The nanobody studied here covers a patch of helices and loops on a bacterial OmpR/PhoB-type domain-containing protein. This surface mixes exposed hydrophobic side chains with acidic, basic and amide groups, and it takes in a little of a strand.

The target sequence is: MLILTFEDSEEEILNHIISCVNTGARAFQVIENAKTNLSFNGLEIDNINRLVRKQKQEIDLTFTEFEILYLLANNLGRVFSKEQIYDIVWKESYSGDYNIVMSHIRNLREKIEDNPSKPIYIQTVWGVGYRFNKNLSSGL

The starting nanobody is: QVQLVESGGGLVRTGGSLRLSCAASGSVDENSLFKWYRQAPGLQREWIATIISENSIYYASSVEGRFTGSRENEETVYLYLNNLEPEDTAVYYCEVLVHKSLKRYWGQGTQVTVSS

Co-folded model of the target and the binder:
Amino acid sequence: MLILTFEDSEEEILNHIISCVNTGARAFQVIENAKTNLSFNGLEIDNINRLVRKQKQEIDLTFTEFEILYLLANNLGRVFSKEQIYDIVWKESYSGDYNIVMSHIRNLREKIEDNPSKPIYIQTVWGVGYRFNKNLSSGL
Amino acid sequence: QVQLVESGGGLVRTGGSLRLSCAASGSVDENSLFKWYRQAPGLQREWIATIISENSIYYASSVEGRFTGSRENEETVYLYLNNLEPEDTAVYYCEVLVHKSLKRYWGQGTQVTVSS
């Protein structure tokens, strides 16, 4: 059994391989490597290439903004406190002001939300922390 | 209160493998964060891995590809050490950041010694 994996940018090559297999009347299995690509209601997150697209247009995120976005989106629906986000993203225990996390969330919302004051992707759970909205995962 | 017990350390030859475990007792839930650290003699404690869930684990670049973390349940995590080198000799520590209390607890560590 031969297993080939392709990124979204390799669609043309994939289509040529599929065409060759079909004309040859041979069994061929295509396995898409979707575990690194997340898609939610027009927001696409590519962890391998560190690319984010909104409505198919690239959004330029800082390193830290991307790390926060991916953390939340890869743990769909889980609530993270600002202390937890700091520990994971900065990979250290920080005893200072965690407001830097809030600043990054605000900047991230300004880049990905249609209305940052009424966010649909990155939700605040008052008194607890932040989560990525689990109701967007069905491919819209 | 939370108590952590690390185990699985020992003496192993270069290229060998070990599985470390960290078992928590007390109020630890699925949303608590586990981390692995190590400390070699005379050096500062080095972050190795952060285990969020079975599908969400972060690694230090020094061990990525060789070490694999896993979370069996809300109270137990593992660290699989593969292709060990003498530079991996250290006391390995587990830390938990408890979700509800935001308190940190450390285990006493387990010694890993890699011989040439």

Structures and effects on binding are all computed here, and none is measured. Residues are numbered sequentially along each chain, without an antibody scheme. Each mutant is made from the best design so far, called the template, and compared with it.

## Positions 33 and 56

What does L33E+S56N, in binding loops CDR1 and CDR2, do to the starting design?

The mutant ranks far worse and is discarded. In the template, L33 rests against target Q84 and I88, and S56 hydrogen-bonds to target N75. The mutant cannot be placed reliably, so its contacts are unknown. Burying a carboxylate beside an isoleucine is a plausible cost, though S56N may contribute.

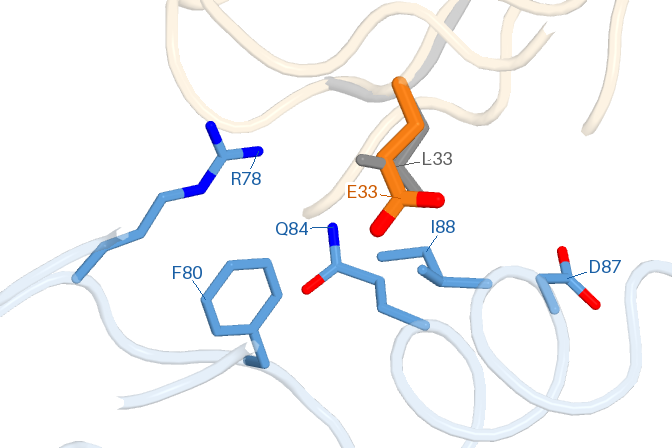
L33E is laid onto the template's pose, with the old side chain gray, the new one orange, and target R78, F80, Q84, D87 and I88 blue. Dashes in these pictures mark polar contacts in a single prediction; the text goes by what most predictions agree on, which may be fewer bonds.

## Positions 50 and 99

How does T50I+H99F, in CDR2 and CDR3, affect predicted affinity?

Predicted affinity is much higher, and this mutant becomes the template. T50 only grazes target I88, whereas I50 lies against both I88 and K91. Likewise, F99 turns the histidine's faint contact with target V79 and Q84 into close packing and reaches V128. Better coverage of nonpolar surface probably outweighs the lost hydrogen bond from binder K35 to the target D87 backbone, but neither substitution can be credited alone.

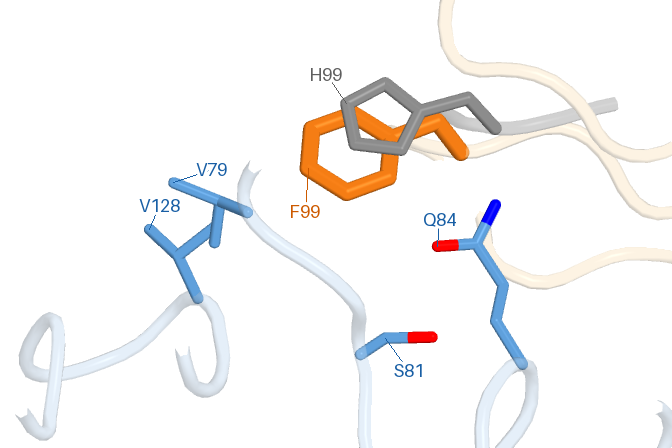
H99F is shown with target V79, S81, Q84 and V128.

## Positions 58 and 104

What follows from Y58D+R104N, which makes CDR2 and CDR3 more negative?

The pair is predicted to be deleterious, so the template stays. Position 58 trades contact with target I88 for a salt bridge to K91. R104 forms a salt bridge with target D87, touches S93 and hydrogen-bonds to target Y98, while the shorter, neutral N104 hardly reaches D87. The new ion pair apparently fails to repay these losses.

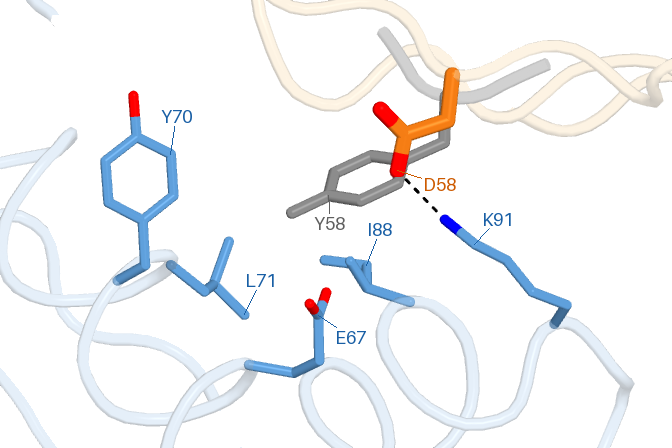
Y58D appears among target E67, Y70, L71, I88 and K91.

## Positions 31 and 58

Where does N31S+Y58P, in CDR1 and CDR2, rank?

It ranks about the same and is not carried forward. Binder residue 31 bonds to target R78 and Q84 through its backbone, which serine can do as well as asparagine. P58 contacts target K91 in place of I88, suggesting that the tyrosine ring is not essential.

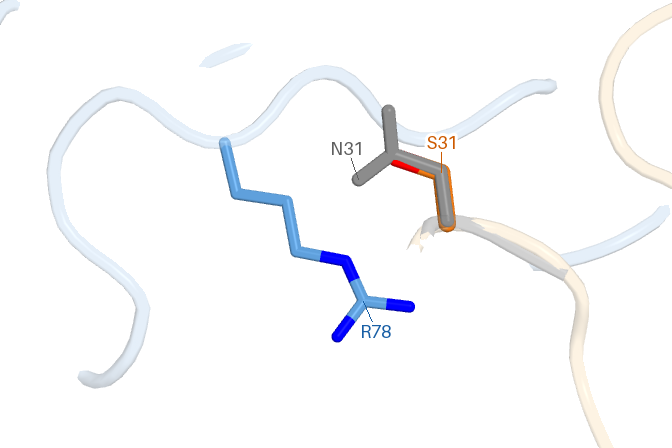
N31S is drawn beside target R78.

## Positions 99 and 102

What is the effect of F99L+L102R, both in CDR3?

The change is computed to be favorable and gives the next template. L99 keeps the contacts with target V79, Q84 and V128 and adds F80 and S81, perhaps fitting more snugly than a flat ring. R102 still lies along target E83, but now also forms a salt bridge with it and a hydrogen bond to the G127 backbone. Together these gains seem to outweigh the nearby positive charge of target K82.

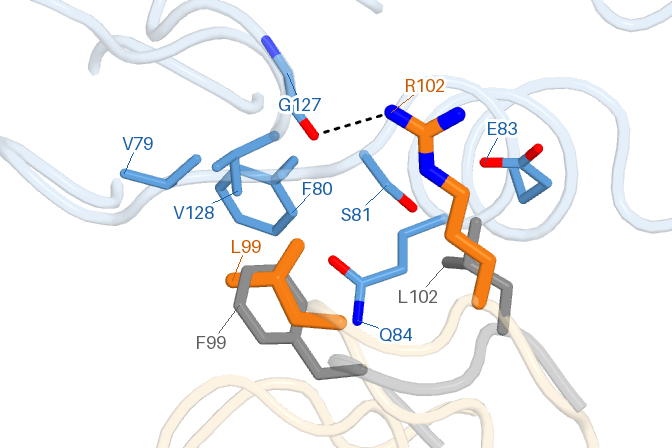
F99L+L102R is shown with target V79, F80, S81, E83, Q84, G127 and V128.

## Positions 52 and 99

How does I52Y+L99I, in CDR2 and CDR3, compare with this template?

It ranks worse and is set aside. Y52 still touches target R78 and F80 but loses the isoleucine's contact with I88 and its backbone hydrogen bond to R78. Binder N31 also loses its backbone bond to R78, and I99 no longer reaches target S81. Both new side chains may be the wrong shape for their sites.

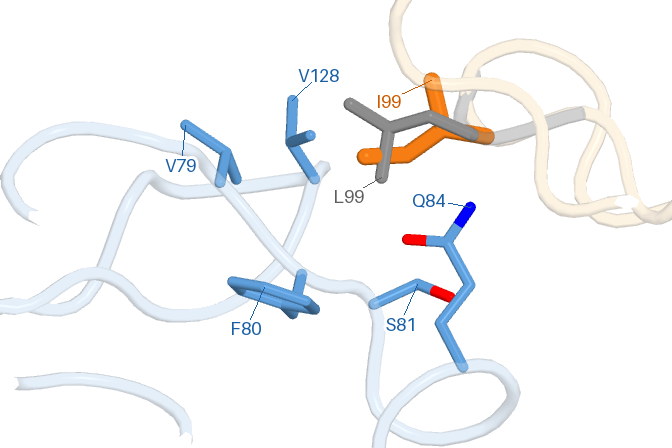
L99I appears with target V79, F80, S81, Q84 and V128.

## Positions 50 and 104

What happens with I50L+R104H, in CDR2 and CDR3?

Predicted affinity is much lower, leaving the template unchanged. L50 still meets target I88, and H104 hydrogen-bonds to target D87, but the salt bridge is gone, as expected for a mostly uncharged histidine. Binder I52 and Y58 also lose target I88, and framework W47 loses target K91, so the cost may be spread across the interface.

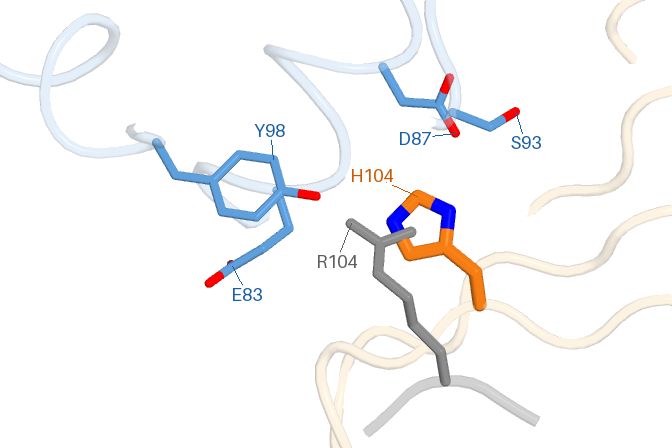
R104H is drawn with target E83, D87, S93 and Y98.

## Positions 50 and 53

How does the design respond to I50V+S53W, both in CDR2?

This mutant ranks far worse and is dropped. V50 retains contact with target I88, and W53 leans on target R78, which the serine only brushes. Binder Y58 loses target K91, but the contacts do not explain so large a decline.

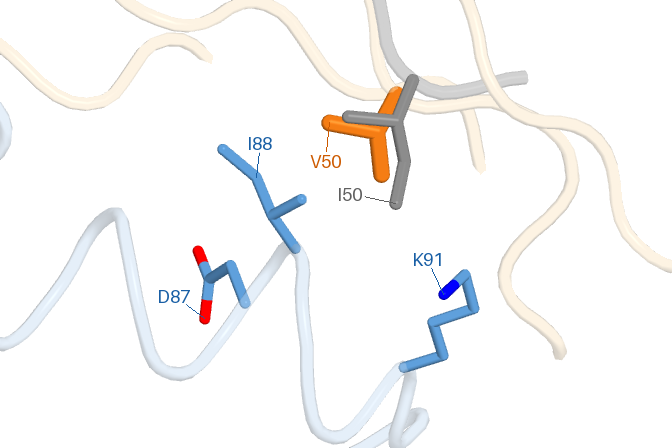
I50V is shown near target D87, I88 and K91.

## Positions 99 and 104

What does L99I+R104E, which reverses a charge in CDR3, bring about?

It is computed to be strongly unfavorable, and the template is retained. No reliable binding arrangement emerges. Glutamate replaces the arginine that pairs with target D87, probably turning attraction into repulsion, while L99I may disturb the fit around target V79.

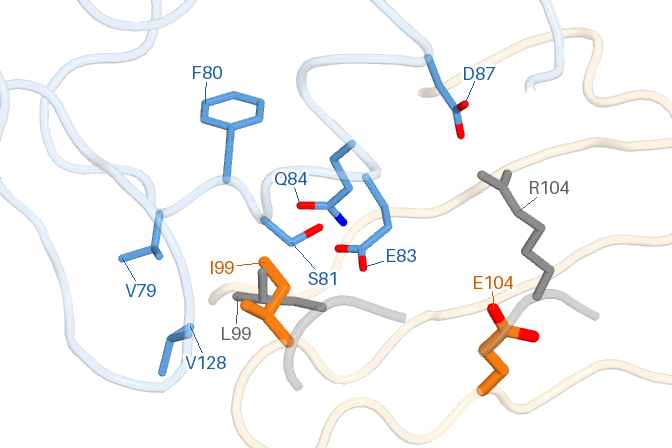
L99I+R104E appears with target V79, F80, S81, E83, Q84, D87 and V128.

## Positions 33 and 98

How does L33V+V98M, in CDR1 and CDR3, fare?

The pair is predicted to be beneficial and joins the template. The smaller V33 keeps the leucine's contacts with target Q84 and I88, and binder residue 98 only skims Q84 before and after. Binder N31 gains packing against target R78, while Y58 loses target K91. These small changes offer no clear explanation for the gain.

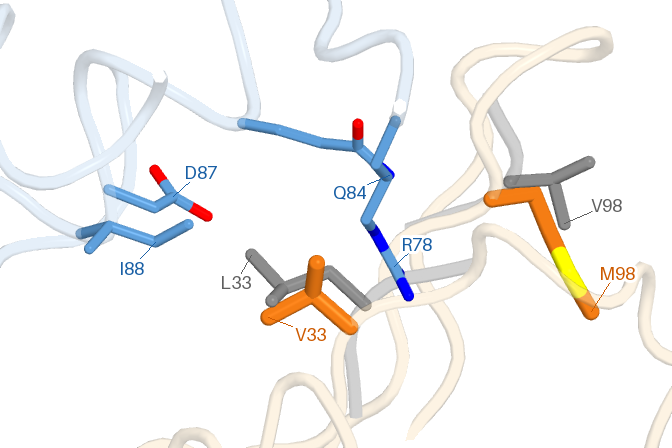
L33V+V98M is shown with target R78, Q84, D87 and I88.

## Positions 53 and 99

What results from S53P+L99I, in CDR2 and CDR3?

The mutant ranks far worse, has no dependable modelled complex, and is not kept. S53 makes only marginal contact with target N75 and R78, so proline may act by constraining the loop's backbone. Isoleucine also moves a branch closer to the backbone at the closely packed position 99, and the two effects cannot be separated.

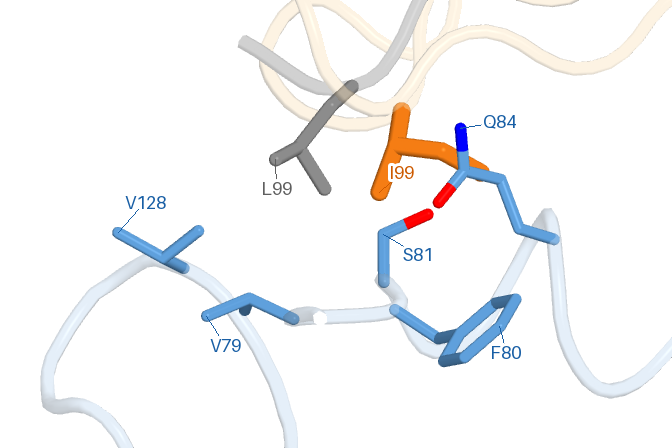
L99I is laid onto the template's pose beside target V79, F80, S81, Q84 and V128.

## Positions 33 and 102

What does V33N+R102K, in CDR1 and CDR3, mean for predicted affinity?

Predicted affinity is far lower, so the template stands. N33 replaces packing against target Q84 and I88 with hydrogen bonds to Q84 and the V79 backbone. K102 keeps the positive charge but loses the salt bridge to target E83, instead bonding to the W126 backbone and touching G127 and V128. The whole nanobody shifts, and the new bonds apparently do not make up for the old fit.

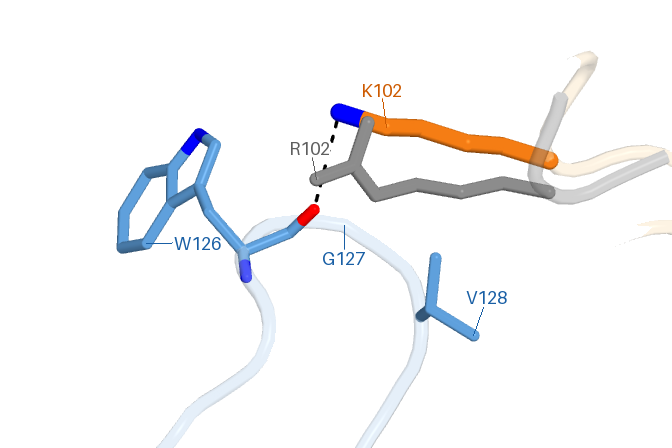
R102K is drawn with target W126, G127 and V128, with the template laid onto the new pose.

## Positions 35 and 58

What comes of K35T+Y58A, which shortens side chains in CDR1 and CDR2?

It is predicted to be highly deleterious and is not adopted. In the template, K35 forms a salt bridge with target D87 and Y58 covers target I88. The mutant's placement is uncertain. Since Y58P is tolerated in an earlier pair, losing the lysine is a reasonable suspect, though alanine may behave differently from proline.

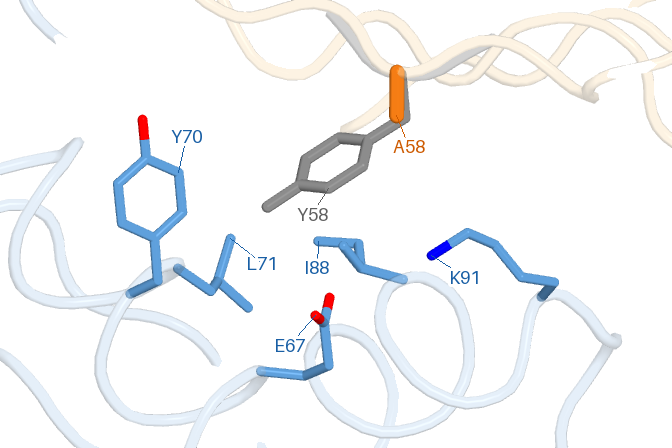
Y58A is laid onto the template's pose near target E67, Y70, L71, I88 and K91.

## Positions 56 and 97

How does S56T+L97N, in CDR2 and CDR3, rank?

It ranks worse, and the template is unchanged. T56 preserves the hydrogen bond to target N75. N97 keeps its contacts with target Q84 and gains a hydrogen bond to D87, but loses the leucine's packing against E83. That bond may not repay the cost of stripping water from an amide.

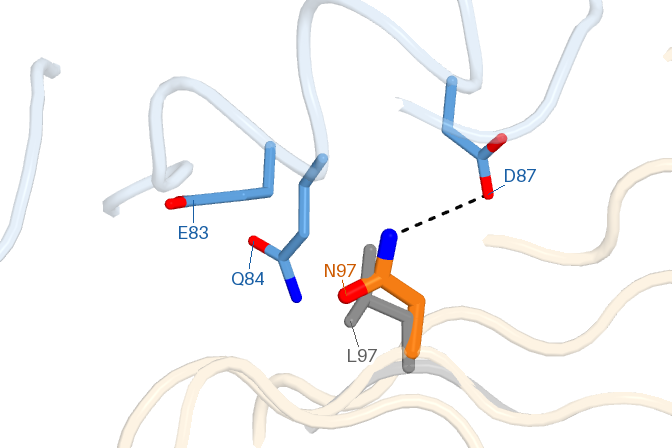
L97N appears beside target E83, Q84 and D87.

## Positions 56 and 104

What is predicted for S56D+R104E, which puts acids in CDR2 and CDR3?

The pair is computed to be very unfavorable and is discarded. D56 still bonds to target N75, but E104 loses target D87 and S93 and finds no lasting partner. The nanobody moves, and its N31 and V33 lose interactions with target Q84. Repulsion from D87 is again a likely contributor.

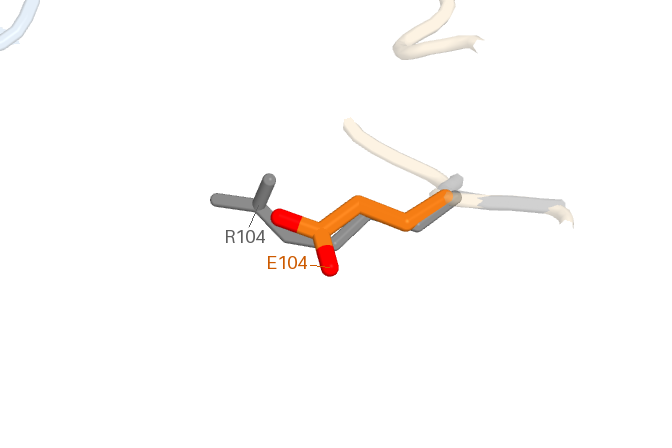
R104E is shown with the template laid onto the new pose and no target residue close enough to draw.

## Positions 33 and 52

How do the aromatic rings of V33W+I52Y, in CDR1 and CDR2, affect the design?

The mutant ranks far worse and is left behind, with no trustworthy pose to inspect. In the template, V33 and I52 both touch target I88, and I52 also lies against R78 and F80. Two bulky rings probably overcrowd this shared space.

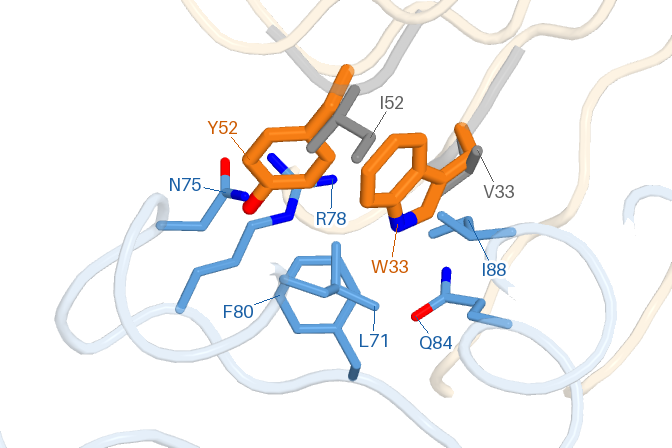
V33W+I52Y is laid onto the template's pose among target L71, N75, R78, F80, Q84 and I88.

## Positions 33 and 99

What does V33I+L99Y, in CDR1 and CDR3, change?

Predicted affinity is much lower, and the template stays. I33 contacts the same target residues as valine. Y99 keeps target V79 and V128 but loses F80, S81 and Q84, while binder R102 loses its bond to the target G127 backbone. This suggests a poor fit for tyrosine, without excluding a cost from V33I.

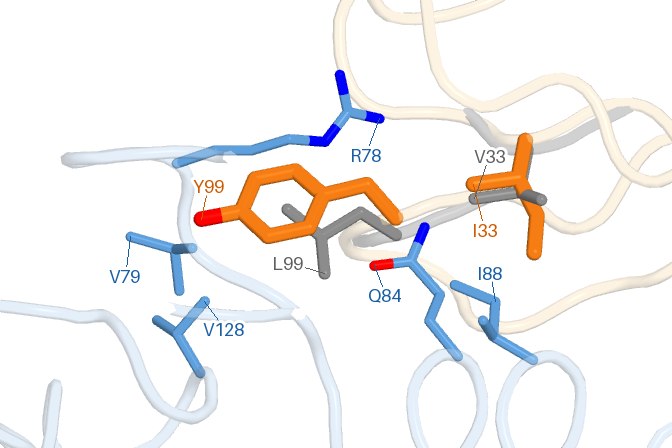
V33I+L99Y is drawn with target R78, V79, Q84, I88 and V128, with the template laid onto the new pose.

## What the predictions favor

The best design carries L33V+T50I+V98M+H99L+L102R. It ranks far better than the start, and its interface is predicted with confidence.

Its sequence is: QVQLVESGGGLVRTGGSLRLSCAASGSVDENSVFKWYRQAPGLQREWIAIIISENSIYYASSVEGRFTGSRENEETVYLYLNNLEPEDTAVYYCEVLMLKSRKRYWGQGTQVTVSS

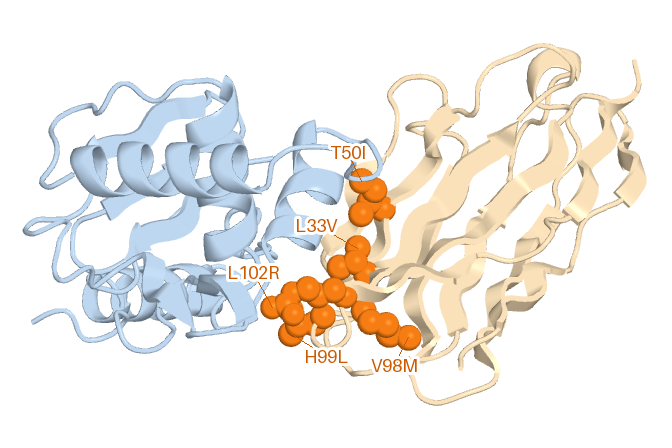
The whole final complex shows the target in pale blue, the binder in pale orange, and side chains that differ from the start as orange spheres.

The predictions favor a closely fitted aliphatic core: binder V33, I50 and I52 around target I88, L97 against target E83 and Q84, and L99 against target V79, Q84 and V128. Around it they favor positive side chains facing the target's acids, with K35 and R104 at D87 and R102 at E83. Backbone hydrogen bonds from binder residues 31, 32 and 52 hold target R78, and the side chains at 31 and 58 appear to have some freedom.

Because substitutions come in pairs, advice on any single position is an inference. The predictions argue against removing or reversing the charges facing target D87, placing polar groups at binder 33 or 97, and introducing tyrosine or tryptophan at 33, 52, 53 or 99. Even I50L, I50V, L99I and R102K occur only in mutants that rank worse, so this surface seems to reward exact shape as well as suitable chemistry.